Side-chain swaps in a minibinder against a DUF4364 family protein

The target was a DUF4364 family protein from a Clostridiaceae bacterium.

Target sequence: MAESDITNAKLIILYIIKAFPGIPISELTEHALSSLYMDYFSFVQALEELKRDRLVMRSVRKNEHHLDGMKKPIERCDVTPEGEAVLSFLIPKMPAGIRSYLTAATSSRRAEAKKASFVTADDSLEADGTYRVRLTLSDGIRQIAKLDLHAPDEKTANTMCQRWKTSTTDLYGNLIRSLSDLTKEDDPPEV

Starting binder sequence: SPYTEGFTKKQKMTILAFLAKMMITYGKEVLDLVESGSDDFDKIRRLLSRIRTDFENFVEVAS

The predicted pose of the binder on its target:
Amino acid sequence: MAESDITNAKLIILYIIKAFPGIPISELTEHALSSLYMDYFSFVQALEELKRDRLVMRSVRKNEHHLDGMKKPIERCDVTPEGEAVLSFLIPKMPAGIRSYLTAATSSRRAEAKKASFVTADDSLEADGTYRVRLTLSDGIRQIAKLDLHAPDEKTANTMCQRWKTSTTDLYGNLIRSLSDLTKEDDPPEV
Amino acid sequence: SPYTEGFTKKQKMTILAFLAKMMITYGKEVLDLVESGSDDFDKIRRLLSRIRTDFENFVEVAS
Repeated sequence: MAESDITNAKLIILYIIKAFPGIPISELTEHALSSLYMDYFSFVQALEELKRDRLVMRSVRKNEHHLDGMKKPIERCDVTPEGEAVLSFLIPKMPAGIRSYLTAATSSRRAEAKKASFVTADDSLEADGTYRVRLTLSDGIRQIAKLDLHAPDEKTANTMCQRWKTSTTDLYGNLIRSLSDLTKEDDPPEV
Repeated sequence: SPYTEGFTKKQKMTILAFLAKMMITYGKEVLDLVESGSDDFDKIRRLLSRIRTDFENFVEVAS
């Protein structure tokens, strides 16, 4: 993976959102990672900073929910007027390879083809009556996550798969935070 | 510069703030590496190169 430049990561994200106003966060993630100019951690950092600085805004649409009909609305992104100014100034200064990629990647036909390859989920019934659930996330070069889990019944397995496909970024981010949050209390090691 | 033509004062200030924040971000990464005793001078050099680019763009907008 090429080393990320967070300035270029932010510009790529702004460009994608400008090209697809109101893009769902899951689709934005797929487009940004397909660029091969940033990894998932750089993407999360860049997006959070863009939101904090009000260059991007999050929104939800009334009565729009994930396919499982659950609790969480689909989160969408738009570029603010401030973000448009930054993008307009800096886009001509980006390396030509990045600009060529962005032009190609924002064609609607190309974006649809790439979406299917980055997030997978399936389940299968095991001999012991439980369901094996396999969830993946990749960035086009390497696998970012691969989860191989068991669920006790078909409904749970189906829900896990459906939520992985619709809420991938949030679920992966929550998992990473849970596993890496050094502020959590641990039993002290024995001296 | 053709890259600054047609921007309002408010737009220029927004661009300057973005560039300043990026220079601070990379500067903090450099400081963290130096204070931790890192010998990854290639990474430090790349971060400094990013700061230089942001500075040059900042001067262009501010001039």

Nothing here was measured in an experiment; all structures and binding effects were predicted by computation.

The first mutant, p.Phe18Met, underperformed the starting design in silico. On the binder's first helix, Phe18 had rested against target Lys10, Leu55, Val86 and Leu90. Methionine reached neither leucine, suggesting that a slim, flexible chain covered this largely nonpolar patch less well than a ring. Binder Lys10 gained a salt bridge to target Glu82, but binder Arg46 and Arg50 lost theirs to Glu3. The starting design remained the incumbent.

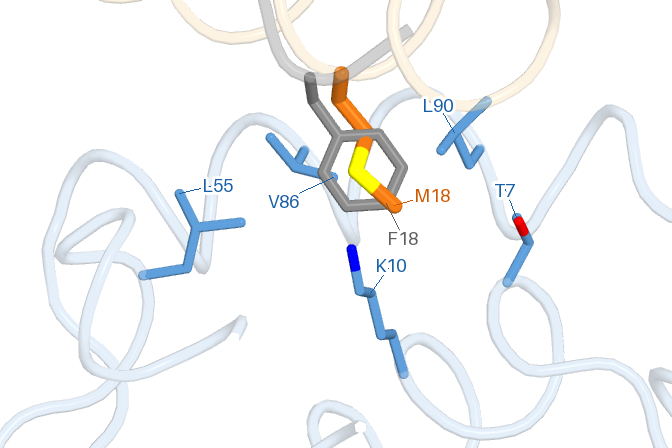
The p.Phe18Met swap, with the old side chain in gray, the new one in orange, and target Thr7, Lys10, Leu55, Val86 and Leu90 in blue. In every panel, a dashed line is a polar contact in that particular model; a bond that most other predictions lack is treated as absent in the text.

Mutant p.Gln11Trp/p.Met22Glu/p.Arg50Phe was predicted to bind far more weakly and was dropped. Trp11, like the glutamine, touched only target Ala85. Glu22 formed polar bonds to target Thr7 and Lys10, but left Ile6 and brought a negative charge near Glu49. On the second helix, Phe50 gave up arginine's salt bridge to target Glu3 and its hydrogen bond to the Ser4 backbone. Repulsion and lost bonds were both plausible causes, though no swap was isolated.

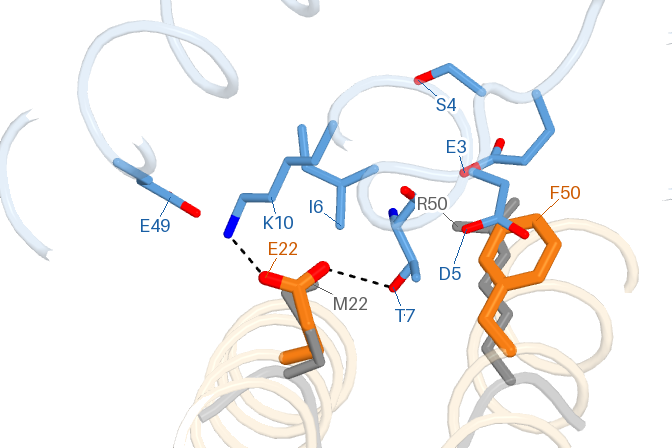
The p.Met22Glu and p.Arg50Phe swaps beside target Glu3 through Thr7, Lys10 and Glu49.

With p.Asp54Asn, the design was superior by the score and became the incumbent. Either side chain at this second-helix position only grazed target Thr7, so the contacts did not explain the gain. Removing a negative charge may have suited the target's acidic N-terminal stretch.

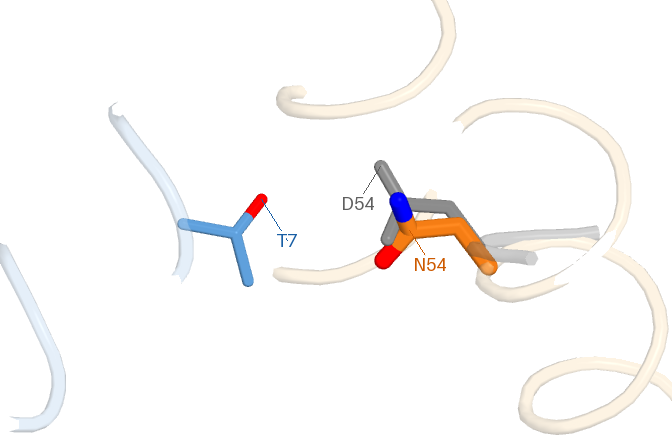
The p.Asp54Asn swap beside target Thr7.

The combination p.Ile15Leu/p.Lys21Val/p.Arg50Gly was expected to be a much weaker binder and was discarded. Leu15 kept target Val86 and Phe89 but lost Ala85, and Val21 could not replace lysine's salt bridge to target Asp53. Gly50 surrendered the links to target Glu3, Ser4 and Asp5, and may also have loosened its helix. Binder Phe7 came away from target Ser88 and Phe89 as well, leaving too many losses to blame any one.

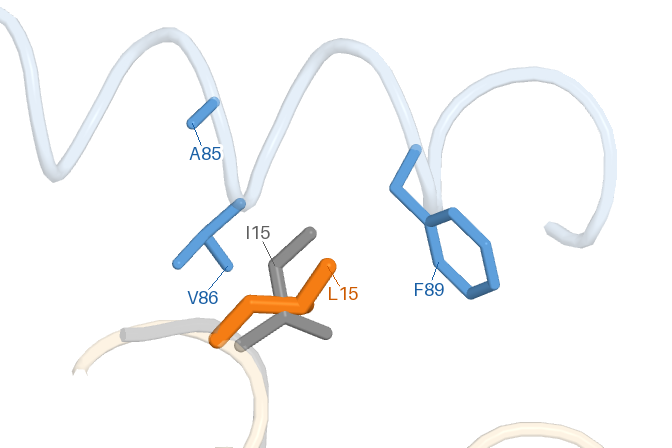
The p.Ile15Leu swap with target Ala85, Val86 and Phe89.

Next, p.Met22Asn was predicted to bind more tightly and was carried forward. This first-helix methionine had lain against target Ile6, Thr7 and Lys10. Asparagine still touched Ile6 and Thr7 while hydrogen bonding to Thr7 and Lys10, so a compact, neutral amide seemed a better match for their hydroxyl and amino groups. Nearby, binder Asn54 gained a hydrogen bond to target Thr7, and binder Phe18 and Thr25 reached Leu11 and Ile6, respectively.

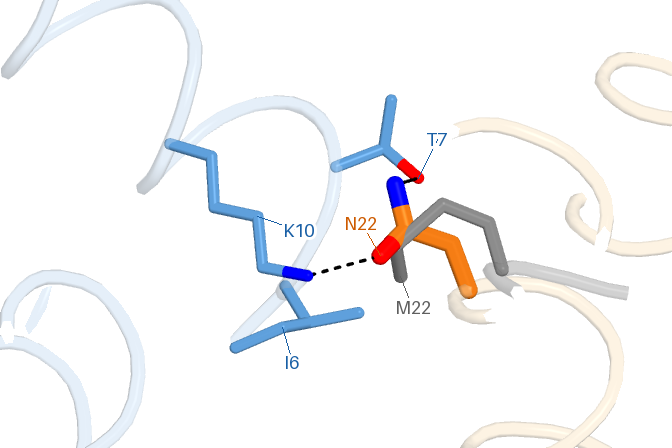
The p.Met22Asn swap with target Ile6, Thr7 and Lys10.

Mutant p.Arg50Tyr was about level by the score, so the incumbent stayed. Tyrosine remained against target Asp5, replaced the Glu3 salt bridge with a hydrogen bond and let go of the Ser4 backbone. A positive charge was evidently dispensable at this position.

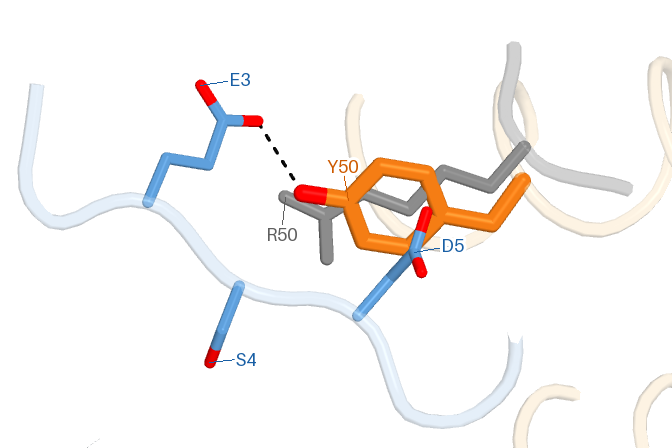
The p.Arg50Tyr swap with target Glu3, Ser4 and Asp5.

The triple mutant p.Gln11Asp/p.Ile15Phe/p.Tyr26Phe underperformed badly in silico and was rejected. It could not be placed reliably on the target, so its contacts were unknown. In the incumbent, Gln11 and Ile15 had met the target helix around Ala85, while Tyr26 had hydrogen bonded to target Asp5 and Thr7. An added acid near target Glu82, crowding at position 15 or loss of the tyrosine hydroxyl could each have contributed.

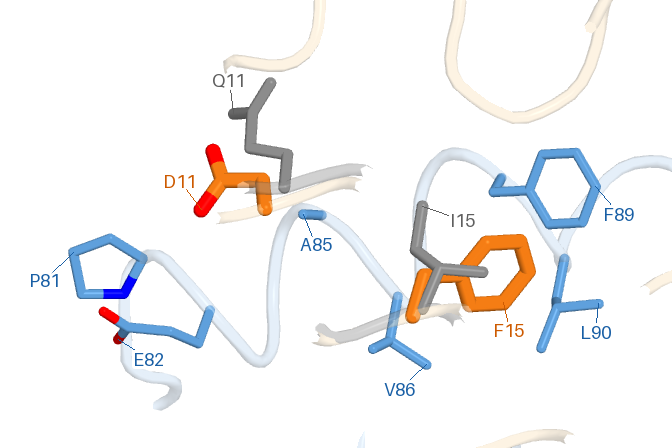
The p.Ile15Phe and p.Gln11Asp swaps, overlaid on the incumbent's pose, near target Glu82, Ala85, Val86 and Phe89.

For p.Ala20Val, predicted binding was essentially unchanged, and alanine was retained. Neither residue at this first-helix position made lasting contact with the target, so the extra bulk apparently had nothing to engage.

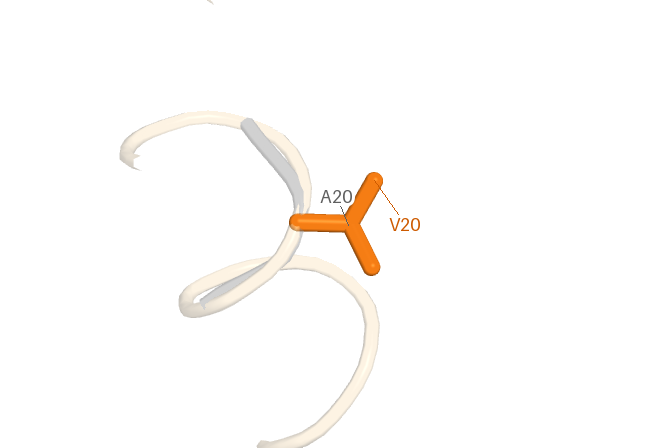
The p.Ala20Val swap, with no target residue close enough to draw.

Mutant p.Phe7Tyr/p.Lys10Arg/p.Leu19Ala was inferior by the score and was not kept. In the binder's opening loop, Tyr7 hydrogen bonded to target Ser88 and the Phe89 backbone, but lost phenylalanine's packing against Ala85 and Ser88. On the first helix, Arg10 did not maintain the salt bridge to target Glu82, and Ala19 fell short of target Leu90. The new hydrogen bonds seemingly did not repay the combined losses.

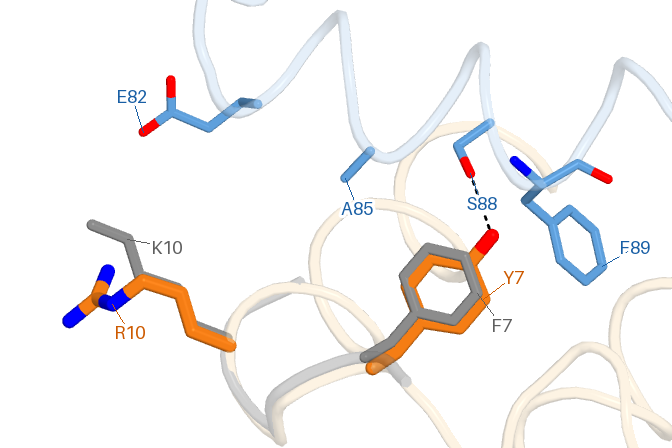
The p.Phe7Tyr and p.Lys10Arg swaps with target Glu82, Ala85, Ser88 and Phe89.

With p.Thr14Ile/p.Ile15Met/p.Asn22Gln, the design was predicted to bind much more weakly, and the incumbent held. Ile14 touched target Glu82 as threonine had, while Met15 lost target Val86. Gln22 kept the hydrogen bond to target Lys10 but lost the one to Thr7 and the contact with Ile6. Binder Asn54 also stopped bonding to Thr7. The longer amide may have upset this polar network, though its effect could not be separated from the other swaps.

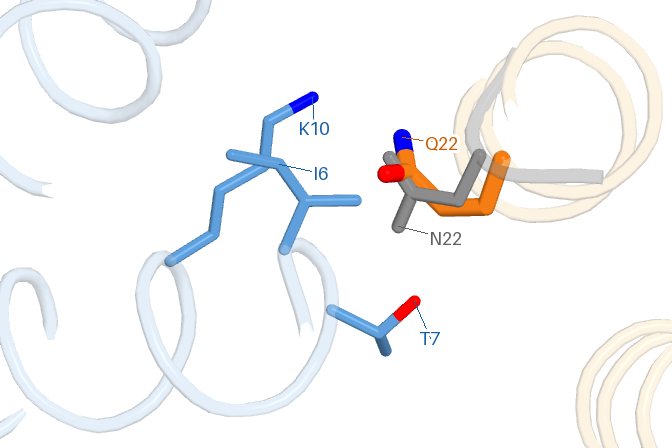
The p.Asn22Gln swap with target Ile6, Thr7 and Lys10.

The combination p.Leu19Phe/p.Phe41Leu/p.Arg50Tyr outperformed the incumbent in silico, and all three swaps were adopted. Phe19 kept leucine's contact with target Leu90 and added Phe89. Position 41 on the second helix had no stable target contact before or after, and Tyr50 lay against target Asp5 without arginine's polar bonds. Binder Thr25 gained a hydrogen bond to target Glu49, while binder Asn22 lost its packing against Ile6 and Thr7. Since p.Arg50Tyr alone had been neutral, the wider nonpolar coverage at position 19 was a plausible explanation, but a contribution from Leu41 could not be excluded.

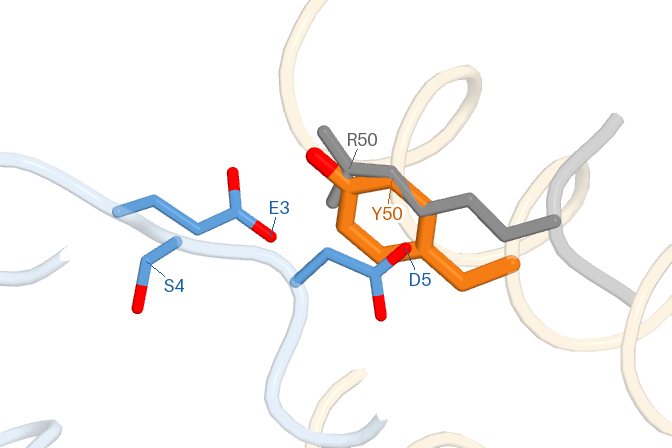
The p.Arg50Tyr swap of this triple mutant, beside target Glu3, Ser4 and Asp5.

Mutant p.Lys21Arg was expected to bind about as well as the new incumbent and was not adopted. Both side chains reached from the first helix to form a salt bridge with target Asp53, suggesting that either positive group would serve.

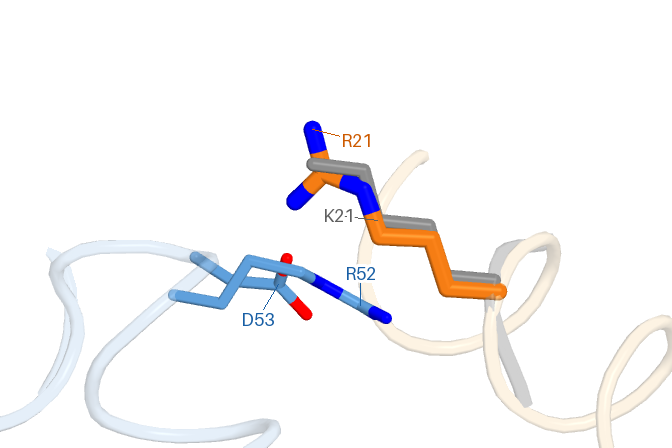
The p.Lys21Arg swap with target Arg52 and Asp53.

The p.Met13Arg swap made no appreciable difference in silico, so methionine stayed. Neither side chain at this first-helix site engaged the target consistently, and a new contact between binder Tyr50 and target Ser4 brought no evident benefit.

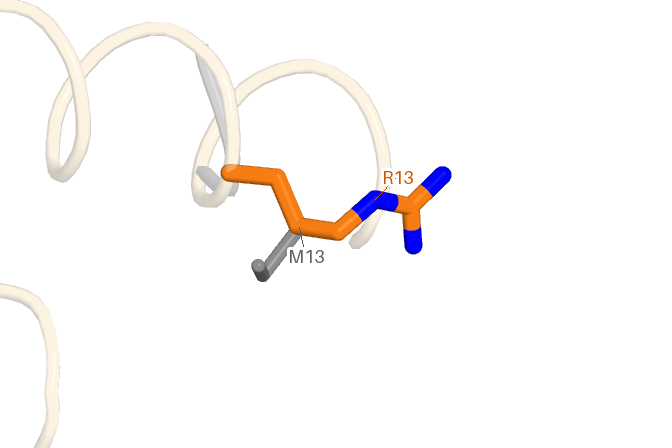
The p.Met13Arg swap, with no target residue near enough to show.

On the second helix, p.Arg46Lys was roughly equal by the score and was left out. Arginine had formed a salt bridge with target Glu3, which lysine merely brushed. That bridge probably contributed little, as is common for charge pairs near a chain end.

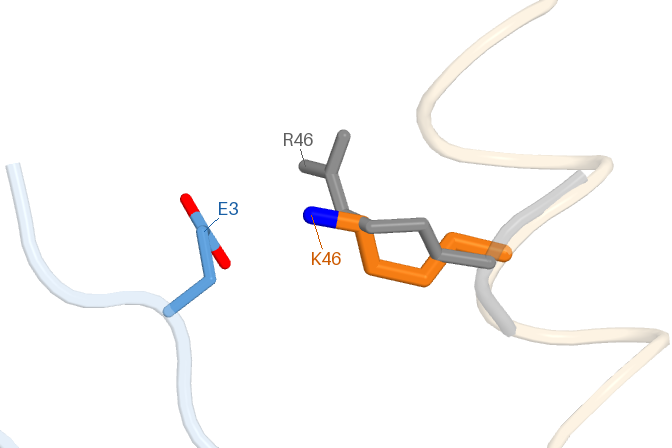
The p.Arg46Lys swap beside target Glu3.

In the opening loop, p.Tyr3Val left predicted binding about the same, and the incumbent stood. Tyrosine had spanned target Phe89, Pro92 and Lys93, whereas valine reached only Phe89. Binder Thr4 gained a contact with Phe89, so either it compensated or the lost contacts mattered little.

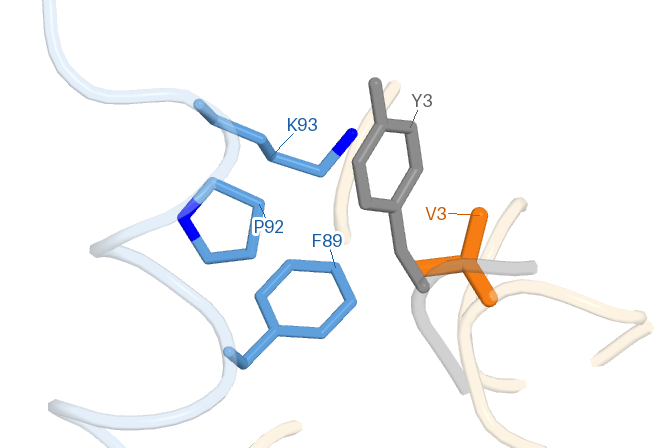
The p.Tyr3Val swap with target Phe89, Pro92 and Lys93.

Mutant p.Leu47Gly was expected to be a weaker binder and was discarded. Neither residue had a persistent target contact, which pointed to an indirect effect. Glycine is a poor helix former and may have destabilized the second helix or its packing within the binder. Consistent with that, binder Tyr26 lost a hydrogen bond to target Thr7, and binder Asn54 no longer nestled against that threonine.

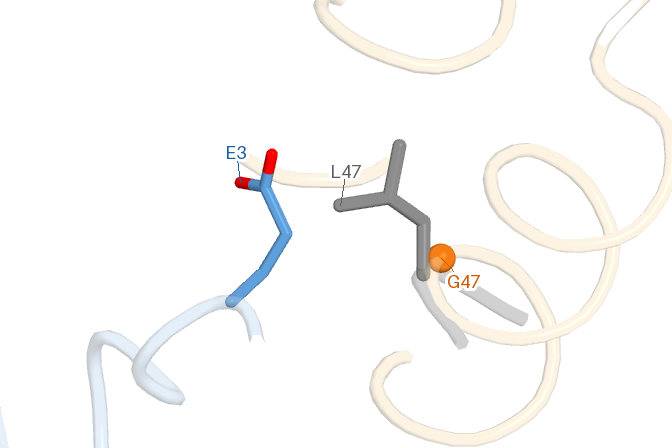
The p.Leu47Gly swap with target Glu3.

The combination p.Phe19Tyr/p.Lys43Tyr/p.Tyr50Phe underperformed in silico and was set aside. Tyr19 kept target Phe89 but lost Leu90, perhaps because its hydroxyl suited that nonpolar spot poorly. On the second helix, Tyr43 lost lysine's contact with target Glu3, while Phe50 spread across Glu3, Ser4 and Asp5. Binder Asn54 gained a hydrogen bond to target Asp5, but binder Thr25 and Tyr26 lost theirs to Glu49 and Thr7, respectively. No single swap could be held responsible.

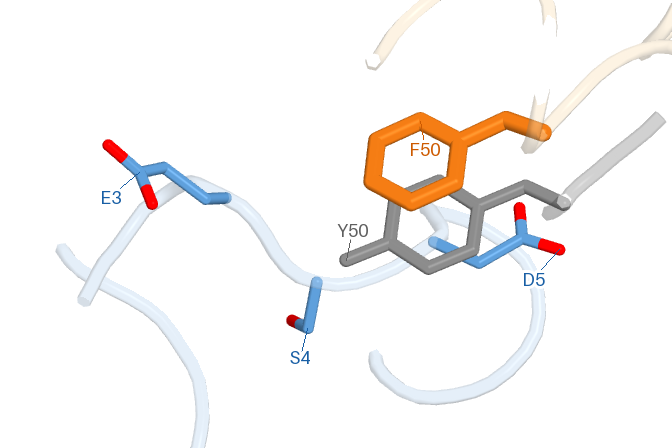
The p.Tyr50Phe swap with target Glu3, Ser4 and Asp5.

The best design overall carried p.Leu19Phe/p.Met22Asn/p.Phe41Leu/p.Arg50Tyr/p.Asp54Asn. It was far superior to the starting design by the score, and its interface was modelled with confidence.

Final binder sequence: SPYTEGFTKKQKMTILAFFAKNMITYGKEVLDLVESGSDDLDKIRRLLSYIRTNFENFVEVAS

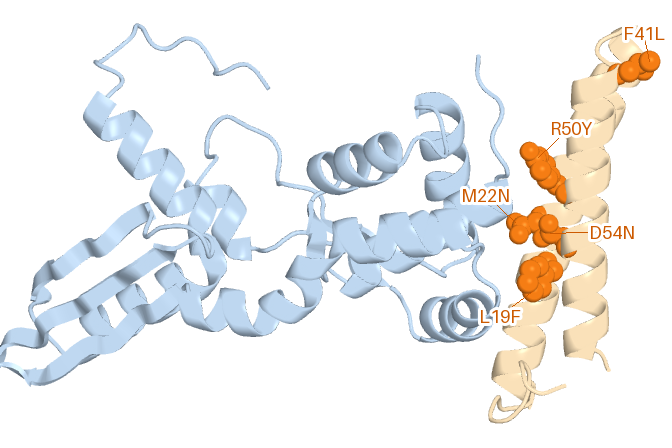
The whole final complex, with the target in pale blue, the binder in pale orange and the side chains that differ from the start as orange spheres.

For this target, the predictions favored a binder that covered a nonpolar patch and hydrogen bonded to the polar region beside it. Binder Ile15, Phe18 and Phe19 covered target Leu55, Ala85, Val86, Phe89 and Leu90, with binder Phe7 and Val61 also meeting Phe89. Phenylalanine was preferred to methionine at position 18. Support for isoleucine at 15 and phenylalanine at 19 came only from combined swaps.

Around target Asp5, Thr7 and Lys10, the predictions favored neutral hydrogen-bonding groups, most clearly asparagine at binder positions 22 and 54, with Tyr26 joining the same network. Either lysine or arginine served at position 21, opposite target Asp53. Position 50 accepted arginine or tyrosine, and positions 3, 13, 20 and 46 tolerated the swaps tried.

The predictions argued against trimming the nonpolar cluster, leaving an acid at position 54 or putting glycine at helical position 47, even though it lay outside the interface. More tentatively, they disfavored glutamate or glutamine at position 22 and any change that broke the hydrogen bonds to target Thr7.